Q: The target is shikimate kinase from Weissella, and a 71-residue minibinder is being redesigned against it.

Target sequence: MLSAILIGFMGAGKTTVGKTWAAAEGLPFYDTDDLIQSHTQQTPGEIFAEQGEQTFRAIEHQTLKEMLAVSEGVLATGGGIVENEANLTLLQTTEIPVIYLNAKFGTVAERLMDDQTRPLLQTQSFTDLAQTYQRRKPKYEQSADREIVVDTLSPEAVVALLHA

Starting binder sequence: SEEEERKKRRILRLAINIIHKIEEKNIDEEAFLEALKFYDKALEFLEKNLPEDFDFEEFKRKYQELLDRIQ

The two are predicted to dock like this:
């Protein structure tokens, strides 16, 4: 089974921590958004625009469900994985460790601003982003077996804590 | 424009600084969202209007008032 499922808000470092962990353990790394894109030939954004959020959440649920049967690896999830109640149930009932990477909103906003490949707030205001953060935070907390506050930690330090 | 983008980045850096300070002080959610709306309005103004029409001195005064309340 997977060694871990990483959850958390966008910009929390799920991809970087997940890749660091997978490399340290000689494991494959998976990302639900990349898997969805590979299977559908559409980005999550394209699916949202063309088919709507409800369709995307259904595809995301099927993807998570399939990944629960994978023999090994580290799985990073999209920030919205917790928006679907069926996914909350899967995350709460799986034997796979579910790990919440907790970054404060200011840290997330700063990382998104510094990302030159993704203009900050191109599709959302600060207020919209903050409301999404506040809505999702209790859902990450409910789903996780373990919570790591990552604001001041390197990816290597996060992985070291998880191996302890 | 290049000037518009520079002014927007100044506003964003100030917003990030105040967001960090609000989170450190654990100020209530209503005050937090109100501060964010202040910055969102400034960014929206710059997108819809000429950069010289934006009153940066008034913006900085309000920023300092927010910062003083967080102290």
């Amino acid at each position: 089974m997977l060694s871990a499922i990483l959850i958390g808000f966008m910009g929390a470092g799920k991809t970087t921590v997940g890749k660091t962990w997978a490399a340290a353990e000689g494991l494959p790394f998976y990302d639900t958004d990349d898997l969805i894109q590979s299977h559908t030939q559409q980005t999550p954004g394209e699916i949202f625009a063309e088919q709507g959020e409800q369709t995307f959440r259904a595809i995301e649920h099927q993807t998570l469900k399939e990944m629960l049967a994978v023999s090994e690896g580290v799985l990073a999830t999209g920030g919205g994985i917790v928006e679907n109640e069926a996914n909350l149930t899967l995350l709460q009932t799986t034997e796979i460790p579910v790990i919440y990477l907790n970054a404060k909103f200011g840290t997330v906003a700063e990382r998104l601003m510094d990302d030159q490949t993704r203009p900050l707030l191109q599709t959302q205001s600060f207020t919209d982003l903050a409301q999404t953060y506040q809505r999702r935070k209790p859902k990450y907390e409910q789903s996780a077996d373990r919570e790591i506050v990552v604001d001041t930690l390197s990816p290597e330090a996060v992985v070291a804590l998880l191996h302890a | 424009s290049e000037e518009e983008e520079r002014k927007k980045r100044r506003i964003l850096r100030l917003a990030i600084n105040i967001i960090h300070k609000i989170e450190e002080k654990n100020i209530d959610e209503e005050a937090f969202l109100e501060a964010l709306k202040f910055y969102d309005k400034a960014l929206e103004f710059l997108e819809k209007n000429l950069p010289e029409d934006f009153d940066f001195e008034e913006f900085k005064r309000k920023y300092q008032e927010l910062l003083d309340r967080i102290q």

Every structure and every verdict on binding here is computed, not measured. The first edit is Tyr63→His, on the binder's third helix, where Tyr63 has no steady contact with the target. Does it help, hurt or make no difference?

A: It helps, and the predicted gain is large, so His63 is carried forward into the running best. His63 has no steady target contact either, so the contacts don't explain the result. Histidine is smaller and more polar than tyrosine, and any benefit is presumably indirect, through the binder itself.

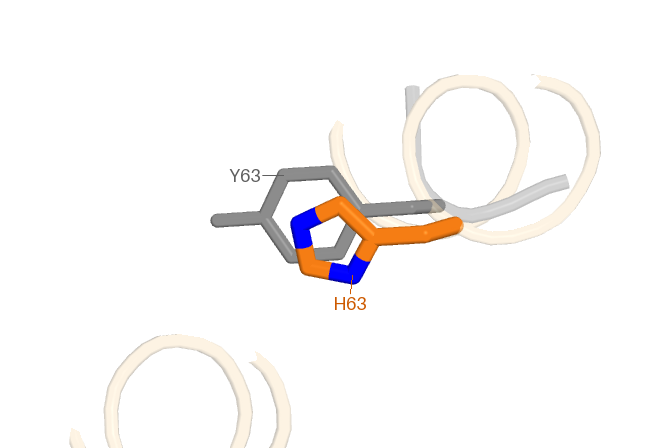
Close-up of Tyr63→His, with the old side chain in gray and the new one in orange; no target residue, which would be blue, is close enough to be drawn. Here and below, any dashes link polar atoms that lie close in one sampled model; the text follows the consensus of the predictions, so the two can differ.

Q: Now Lys37→Thr, on the binder's second helix. Lys37 only grazes the target's Thr127. Does the edit raise predicted binding?

A: It doesn't; predicted binding is flat, and the running best keeps Lys37. Thr37 makes the same marginal contact with Thr127. The edit removes a positive charge and much of the side chain's length, so neither seems to matter much at this edge of the interface.

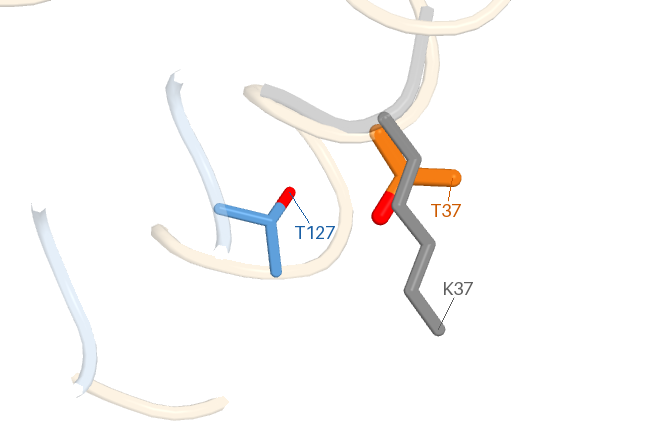
Close-up of Lys37→Thr, with the target's Thr127 drawn.

Q: Next is Ile16→Met, on the binder's first helix. Ile16 sits in the middle of the contact surface, against the target's Ala109, Glu110 and Phe126. Does the edit damage binding to the target?

A: It does; predicted binding suffers badly, and Ile16 stays. Yet Met16 keeps all three contacts and adds Met113, while the binder's Lys37 settles against Thr127. A contact list alone would not have foretold this. One possible reason is shape: methionine is longer and more flexible than isoleucine, and may fill the same space less well.

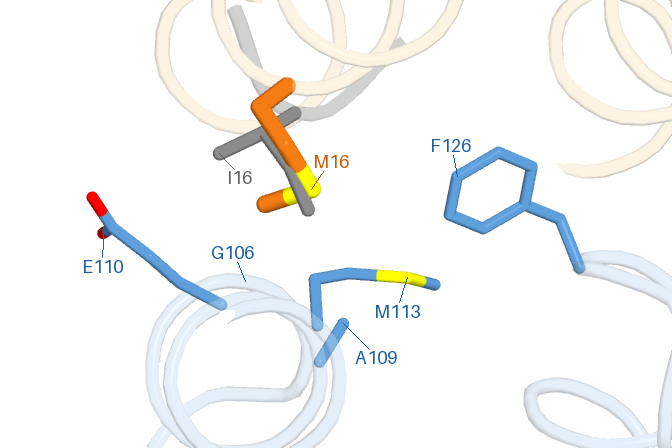
Close-up of Ile16→Met, with the target's Gly106, Ala109, Glu110, Met113 and Phe126 drawn.

Q: Consider a statement: Lys37→Arg would impair recognition of the target. Lys37 still has only its slight touch on Thr127. True?

A: Not true; recognition is predicted to hold steady. It doesn't improve either, so Lys37 remains in the running best. Arg37 grazes Thr127 just as lysine does. The positive charge is kept here and was lost with threonine, and neither edit shifts the prediction, which suggests a position that tolerates variety.

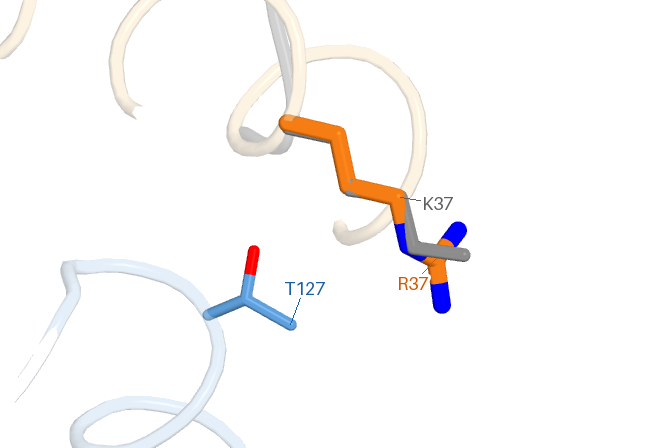
Close-up of Lys37→Arg, with the target's Thr127 drawn.

Q: A paired edit: Arg13→Phe + Leu33→Arg. Arg13, on the binder's first helix, forms a salt bridge with the target's Asp114. Leu33, on the second helix, packs against the target's Gln131. How does the pair rate?

A: It hurts, with a large predicted loss, and both original residues stay. The model no longer settles on a reliable placement for the binder, so there are no new contacts to read. The pair gives up a charge match with Asp114 and puts a charge where a hydrophobic side chain had been. Either change could plausibly be costly, but the blame can't be divided between them.

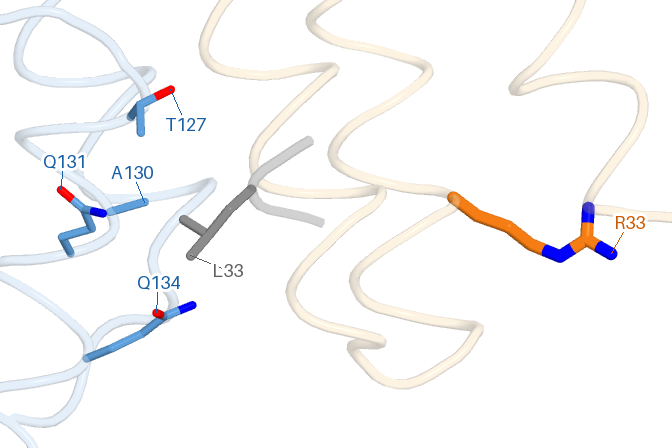
Close-up of Leu33→Arg, the variant laid onto the earlier design's pose, with the target's Thr127, Ala130, Gln131 and Gln134 drawn.

Q: Another pair: Ile16→His + Leu36→Ile. Ile16 packs on the target's Ala109, Glu110 and Phe126, and Leu36, on the binder's second helix, also lies against Phe126. Does this raise predicted binding?

A: It doesn't; it lowers it sharply, and the running best is unchanged. The predicted pose is too uncertain for either new residue's contacts to be trusted. Histidine is more polar than isoleucine, which probably suits this largely hydrophobic spot poorly. Still, Leu36→Ile came along with it, and its share is unknown.

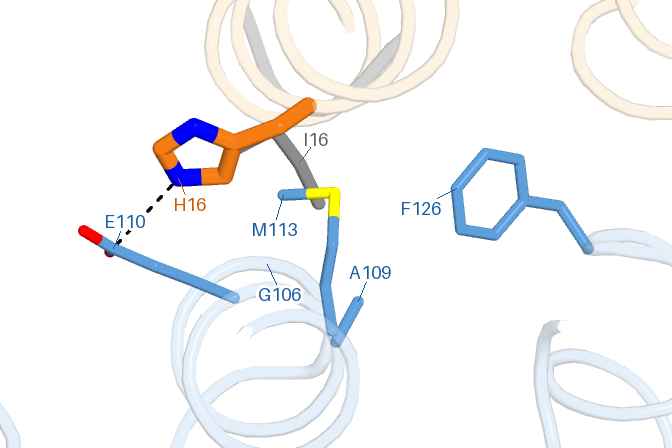
Close-up of Ile16→His, with the target's Gly106, Ala109, Glu110, Met113 and Phe126 drawn.

Q: Next, Phe32→Met, on the binder's second helix. Phe32 packs against the target's Phe105. Is binding damaged?

A: It isn't; predicted binding improves, by a clear rather than large step, and Met32 joins His63 in the running best. Met32 still packs on Phe105. Around it, the binder's Leu33 now reaches Ala130 and Gln134, and the backbone of the binder's Glu29 hydrogen-bonds to Gln134. Methionine is hydrophobic but more flexible than phenylalanine, which may let this stretch of helix settle closer to the target.

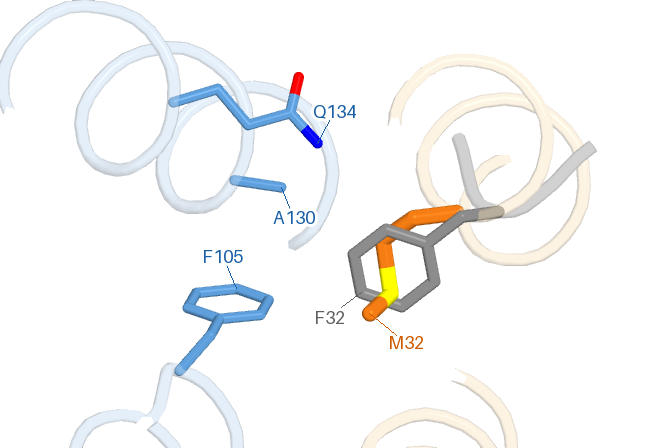
Close-up of Phe32→Met, with the target's Phe105, Ala130 and Gln134 drawn.

Q: The statement this time: Ala15→Trp would impair recognition of the target. Ala15, on the binder's first helix, is a small residue lying against the target's Phe126. True?

A: True; recognition is predicted to be strongly impaired, and Ala15 stays. The binder loses its dependable pose, so Trp15 has no contacts worth quoting. The likely reason is size: tryptophan is far bulkier than alanine, and a position this close to the target may have no room for it.

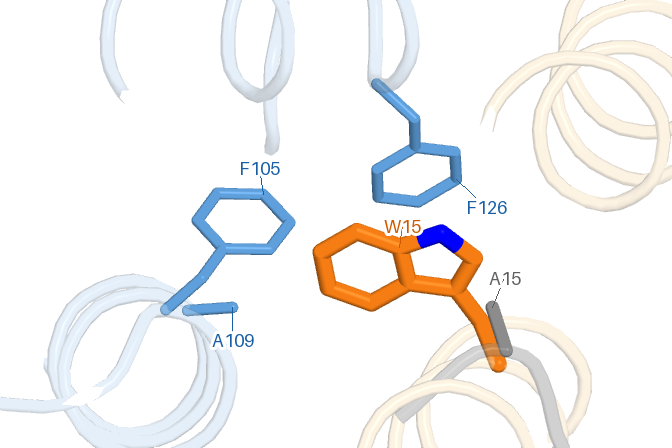
Close-up of Ala15→Trp, with the target's Phe105, Ala109 and Phe126 drawn.

Q: Lys21→Ile is next, also on the first helix. Lys21 makes no steady contact with the target. Helpful, harmful or neutral?

A: Neutral, as predicted binding goes, so the running best keeps Lys21. Ile21 makes no steady contact either. Swapping a charged side chain for a hydrophobic one changes little here, probably because the position faces away from the interface.

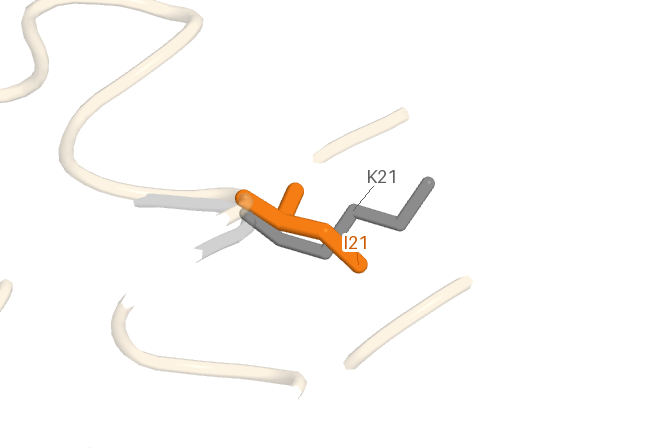
Close-up of Lys21→Ile, where no target residue is close enough to be drawn.

Q: Now Ile19→Leu, on the first helix. Ile19 packs on the target's Phe105, Gly106 and Phe126. Does exchanging it for leucine raise predicted binding?

A: No, it lowers it by a wide margin, and Ile19 is kept. Leu19 holds on to Phe105 and Gly106 but loses Phe126. Other contacts go too: Met32 leaves Phe105, Leu33 leaves Ala130, and Glu29's backbone hydrogen bond to Gln134 disappears. The one gain is the binder's Leu12 against Leu121. Leucine and isoleucine are equal in size and similarly greasy, so the difference probably lies in where the side chain branches.

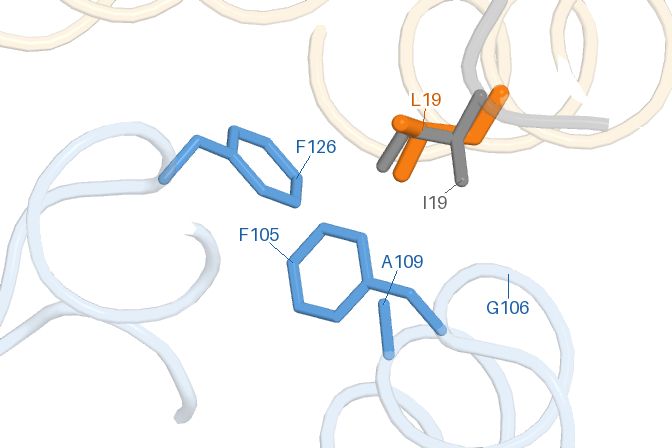
Close-up of Ile19→Leu, with the target's Phe105, Gly106, Ala109 and Phe126 drawn.

Q: Asp40→Asn, on the binder's second helix. Asp40 packs on the target's Ser125 and Phe126, and its side chain hydrogen-bonds to the backbone of Phe126 and Thr127 and to Thr127's own side chain. Does the edit damage binding?

A: Yes, predicted binding drops steeply, and Asp40 stays. Asn40 merely skims Ser125, Phe126 and Thr127, with none of the hydrogen bonds left. The binder's Leu43 also comes away from Phe126, though Ile16 picks up Met113. Asparagine is nearly the same size as aspartate but uncharged, so the negative charge seems to matter here.

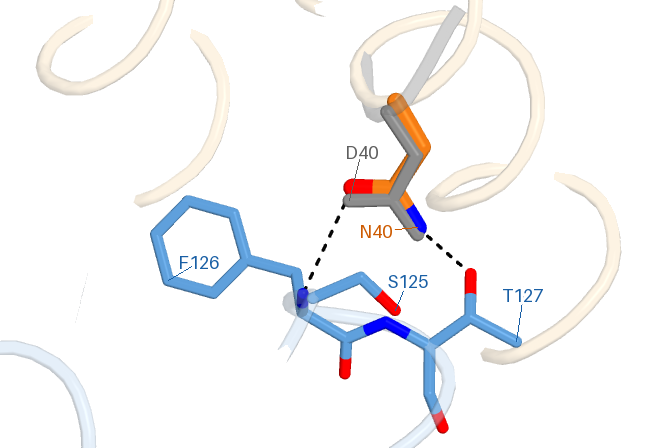
Close-up of Asp40→Asn, with the target's Ser125, Phe126 and Thr127 drawn.

Q: Here is another statement: Tyr39→His would impair recognition of the target. Tyr39, next door on the second helix, has only a faint contact with Phe126. True?

A: True, and the predicted impairment is severe, so Tyr39 remains. No trustworthy pose comes out for the variant, which leaves His39's contacts unknown. So slight a contact with Phe126 doesn't account for so large a loss. Tyrosine's larger aromatic ring may instead be supporting the binder's own fold, though that is only an inference.

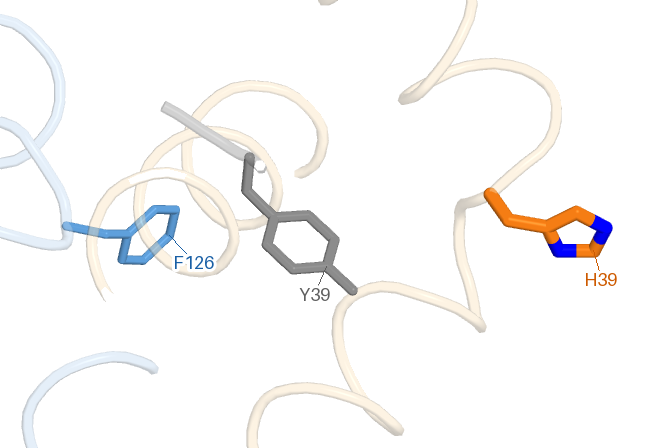
Close-up of Tyr39→His, the variant laid onto the earlier design's pose, with the target's Phe126 drawn.

Q: A pair on the first helix: Leu12→Arg + Asn17→Glu. Leu12 packs on the target's Met113 and Phe126, while Asn17 has no steady target contact. How do they rate together?

A: They help, with a clear predicted gain, and both are carried forward. Arg12 still packs on Met113 and Phe126, and Glu17 still touches nothing steadily. Nearby, Ile16 trades Phe126 for Met113, and Leu36 loses a contact with Phe105. Arginine has a long, partly greasy side chain, which may let it cover these hydrophobic residues while its charge stays in water. Nothing here separates its contribution from Glu17's.

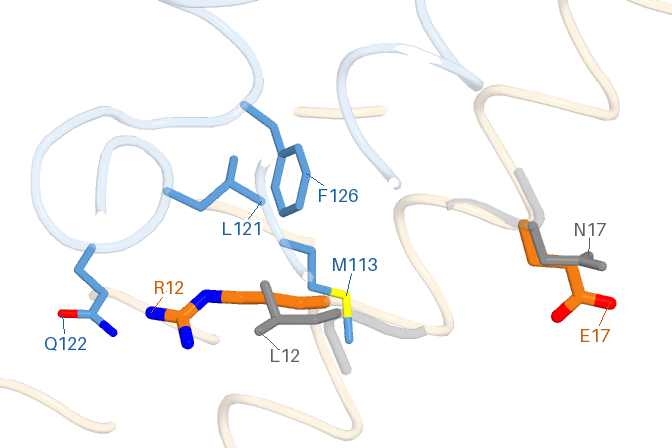
Close-up of Leu12→Arg + Asn17→Glu, with the target's Met113, Leu121, Gln122 and Phe126 drawn.

Q: Now Glu23→Ala + Asp40→Glu. Glu23, on the first helix, packs on the target's Lys104 and Phe105, and its side chain hydrogen-bonds to the backbone of Phe105 and Gly106. Asp40 has its contacts with Ser125, Phe126 and Thr127, as before. Does the pair raise predicted binding?

A: It doesn't; a large drop is predicted, and the running best stands. The pose can't be relied on, so the new contacts are unreadable. Alanine has no polar group to replace Glu23's hydrogen bonds, while Glu40 keeps the charge on a longer side chain. From this design alone, the damage can't be assigned to one or the other.

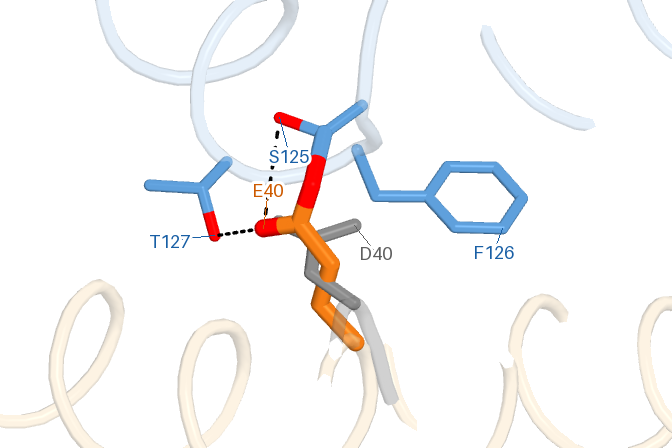
Close-up of Asp40→Glu, with the target's Ser125, Phe126 and Thr127 drawn.

Q: Next, Ile16→Val + Glu29→Asp. Ile16 now packs on the target's Ala109, Glu110 and Met113. Glu29, on the second helix, packs on Gln134 and hydrogen-bonds to it through its backbone. Is binding damaged?

A: No, predicted binding is stable, and with no gain the running best keeps Ile16 and Glu29. Val16 retains Ala109 and Glu110 but gives up Met113. Asp29 keeps both the packing and the backbone hydrogen bond, which doesn't depend on the side chain. Valine is a slightly smaller relative of isoleucine, so a modest trim seems tolerable at position 16.

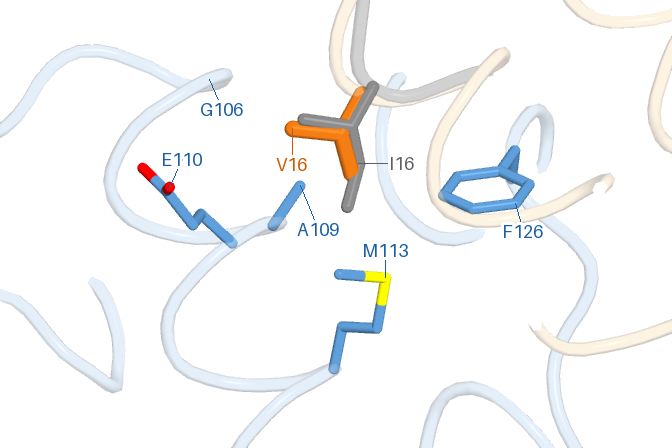
Close-up of Ile16→Val, with the target's Gly106, Ala109, Glu110, Met113 and Phe126 drawn.

Q: The statement: Asp40→Leu + Leu43→His would impair recognition of the target. Asp40 holds its hydrogen bonds to Phe126 and Thr127, and Leu43, further along the second helix, packs on Phe126. True?

A: True; a large loss of recognition is predicted, and neither edit is kept. The binder shifts on the target. Leu40 touches only Phe126, and His43 has no steady contact. Ile19 loses Phe126, Ile16 swaps Met113 for Phe126, and Glu29 trades its backbone hydrogen bond to Gln134 for a salt bridge with Lys137. Leucine can't form Asp40's side-chain hydrogen bonds, a likely part of the cost, but the two edits aren't separated.

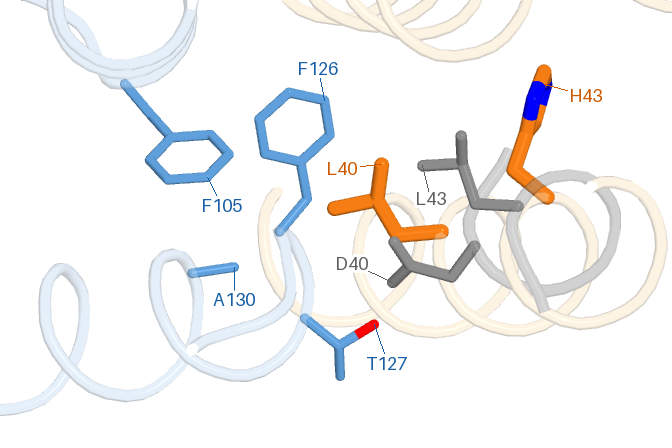
Close-up of Asp40→Leu + Leu43→His, the old binder laid onto the new pose, with the target's Phe105, Phe126, Thr127 and Ala130 drawn.

Q: And Asp40→Glu by itself? Asp40 packs on Ser125 and Phe126 and hydrogen-bonds to the backbone of Phe126 and Thr127 and to Thr127's side chain. Does it help, hurt or do nothing?

A: It hurts, again with a large predicted loss, so Asp40 stays. Glu40 does hydrogen-bond to Ser125, to Thr127 and to Thr127's backbone, but it loses Phe126 altogether, and Leu43 loses Phe126 as well. Ile16 regains it, without rescuing the design. The charge is unchanged, so the extra length is the likely problem. This edit alone would be enough to sink the earlier pair with Glu23→Ala, whose own effect remains unknown.

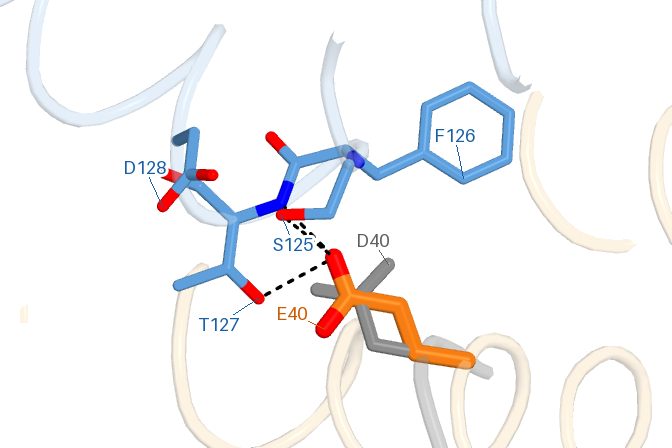
Close-up of Asp40→Glu, with the target's Ser125, Phe126, Thr127 and Asp128 drawn.

Q: Which design comes out best overall?

A: The one carrying Tyr63→His, Phe32→Met and Leu12→Arg + Asn17→Glu, predicted to bind far better than the starting design.

Best binder sequence: SEEEERKKRRIRRLAIEIIHKIEEKNIDEEAMLEALKFYDKALEFLEKNLPEDFDFEEFKRKHQELLDRIQ

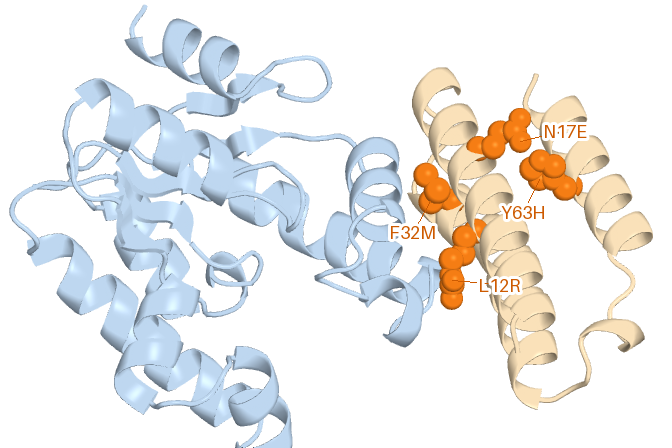
The whole final complex, with the target in pale blue, the binder in pale orange and the side chains that differ from the start as orange spheres.

Q: So what does this target want from a binder?

A: The predictions favor two helices laid against a hydrophobic patch centered on the target's Phe105, Met113 and Phe126, with polar anchors at its edges.

On the first helix, position 16 favors a compact, branched hydrophobic: isoleucine, or apparently valine, but not methionine. Position 19 favors isoleucine over leucine. Position 15 should stay small, since tryptophan fares badly. Position 12 accepts arginine, although that edit was only seen alongside Asn17→Glu. Glu23 and His20, which hydrogen-bond to the target, look worth keeping, but neither has been tested alone.

On the second helix, Asp40 is the most demanding position: both the charge and the short length appear to matter, as asparagine and glutamate each fail in the predictions. Methionine is favored at 32, against Phe105. Leu33, Leu36 and Leu43 supply hydrophobic contact, though each was changed only as part of a losing pair. Tyr39 is best left alone, even with so little contact to explain why.

Positions 21 and 37 tolerate change and offer little to gain. Position 63 is the reminder that a residue well away from the target can still move the prediction a long way. What to avoid is bulk at 15, a longer or uncharged side chain at 40, and the assumption that similar hydrophobics are interchangeable at the center.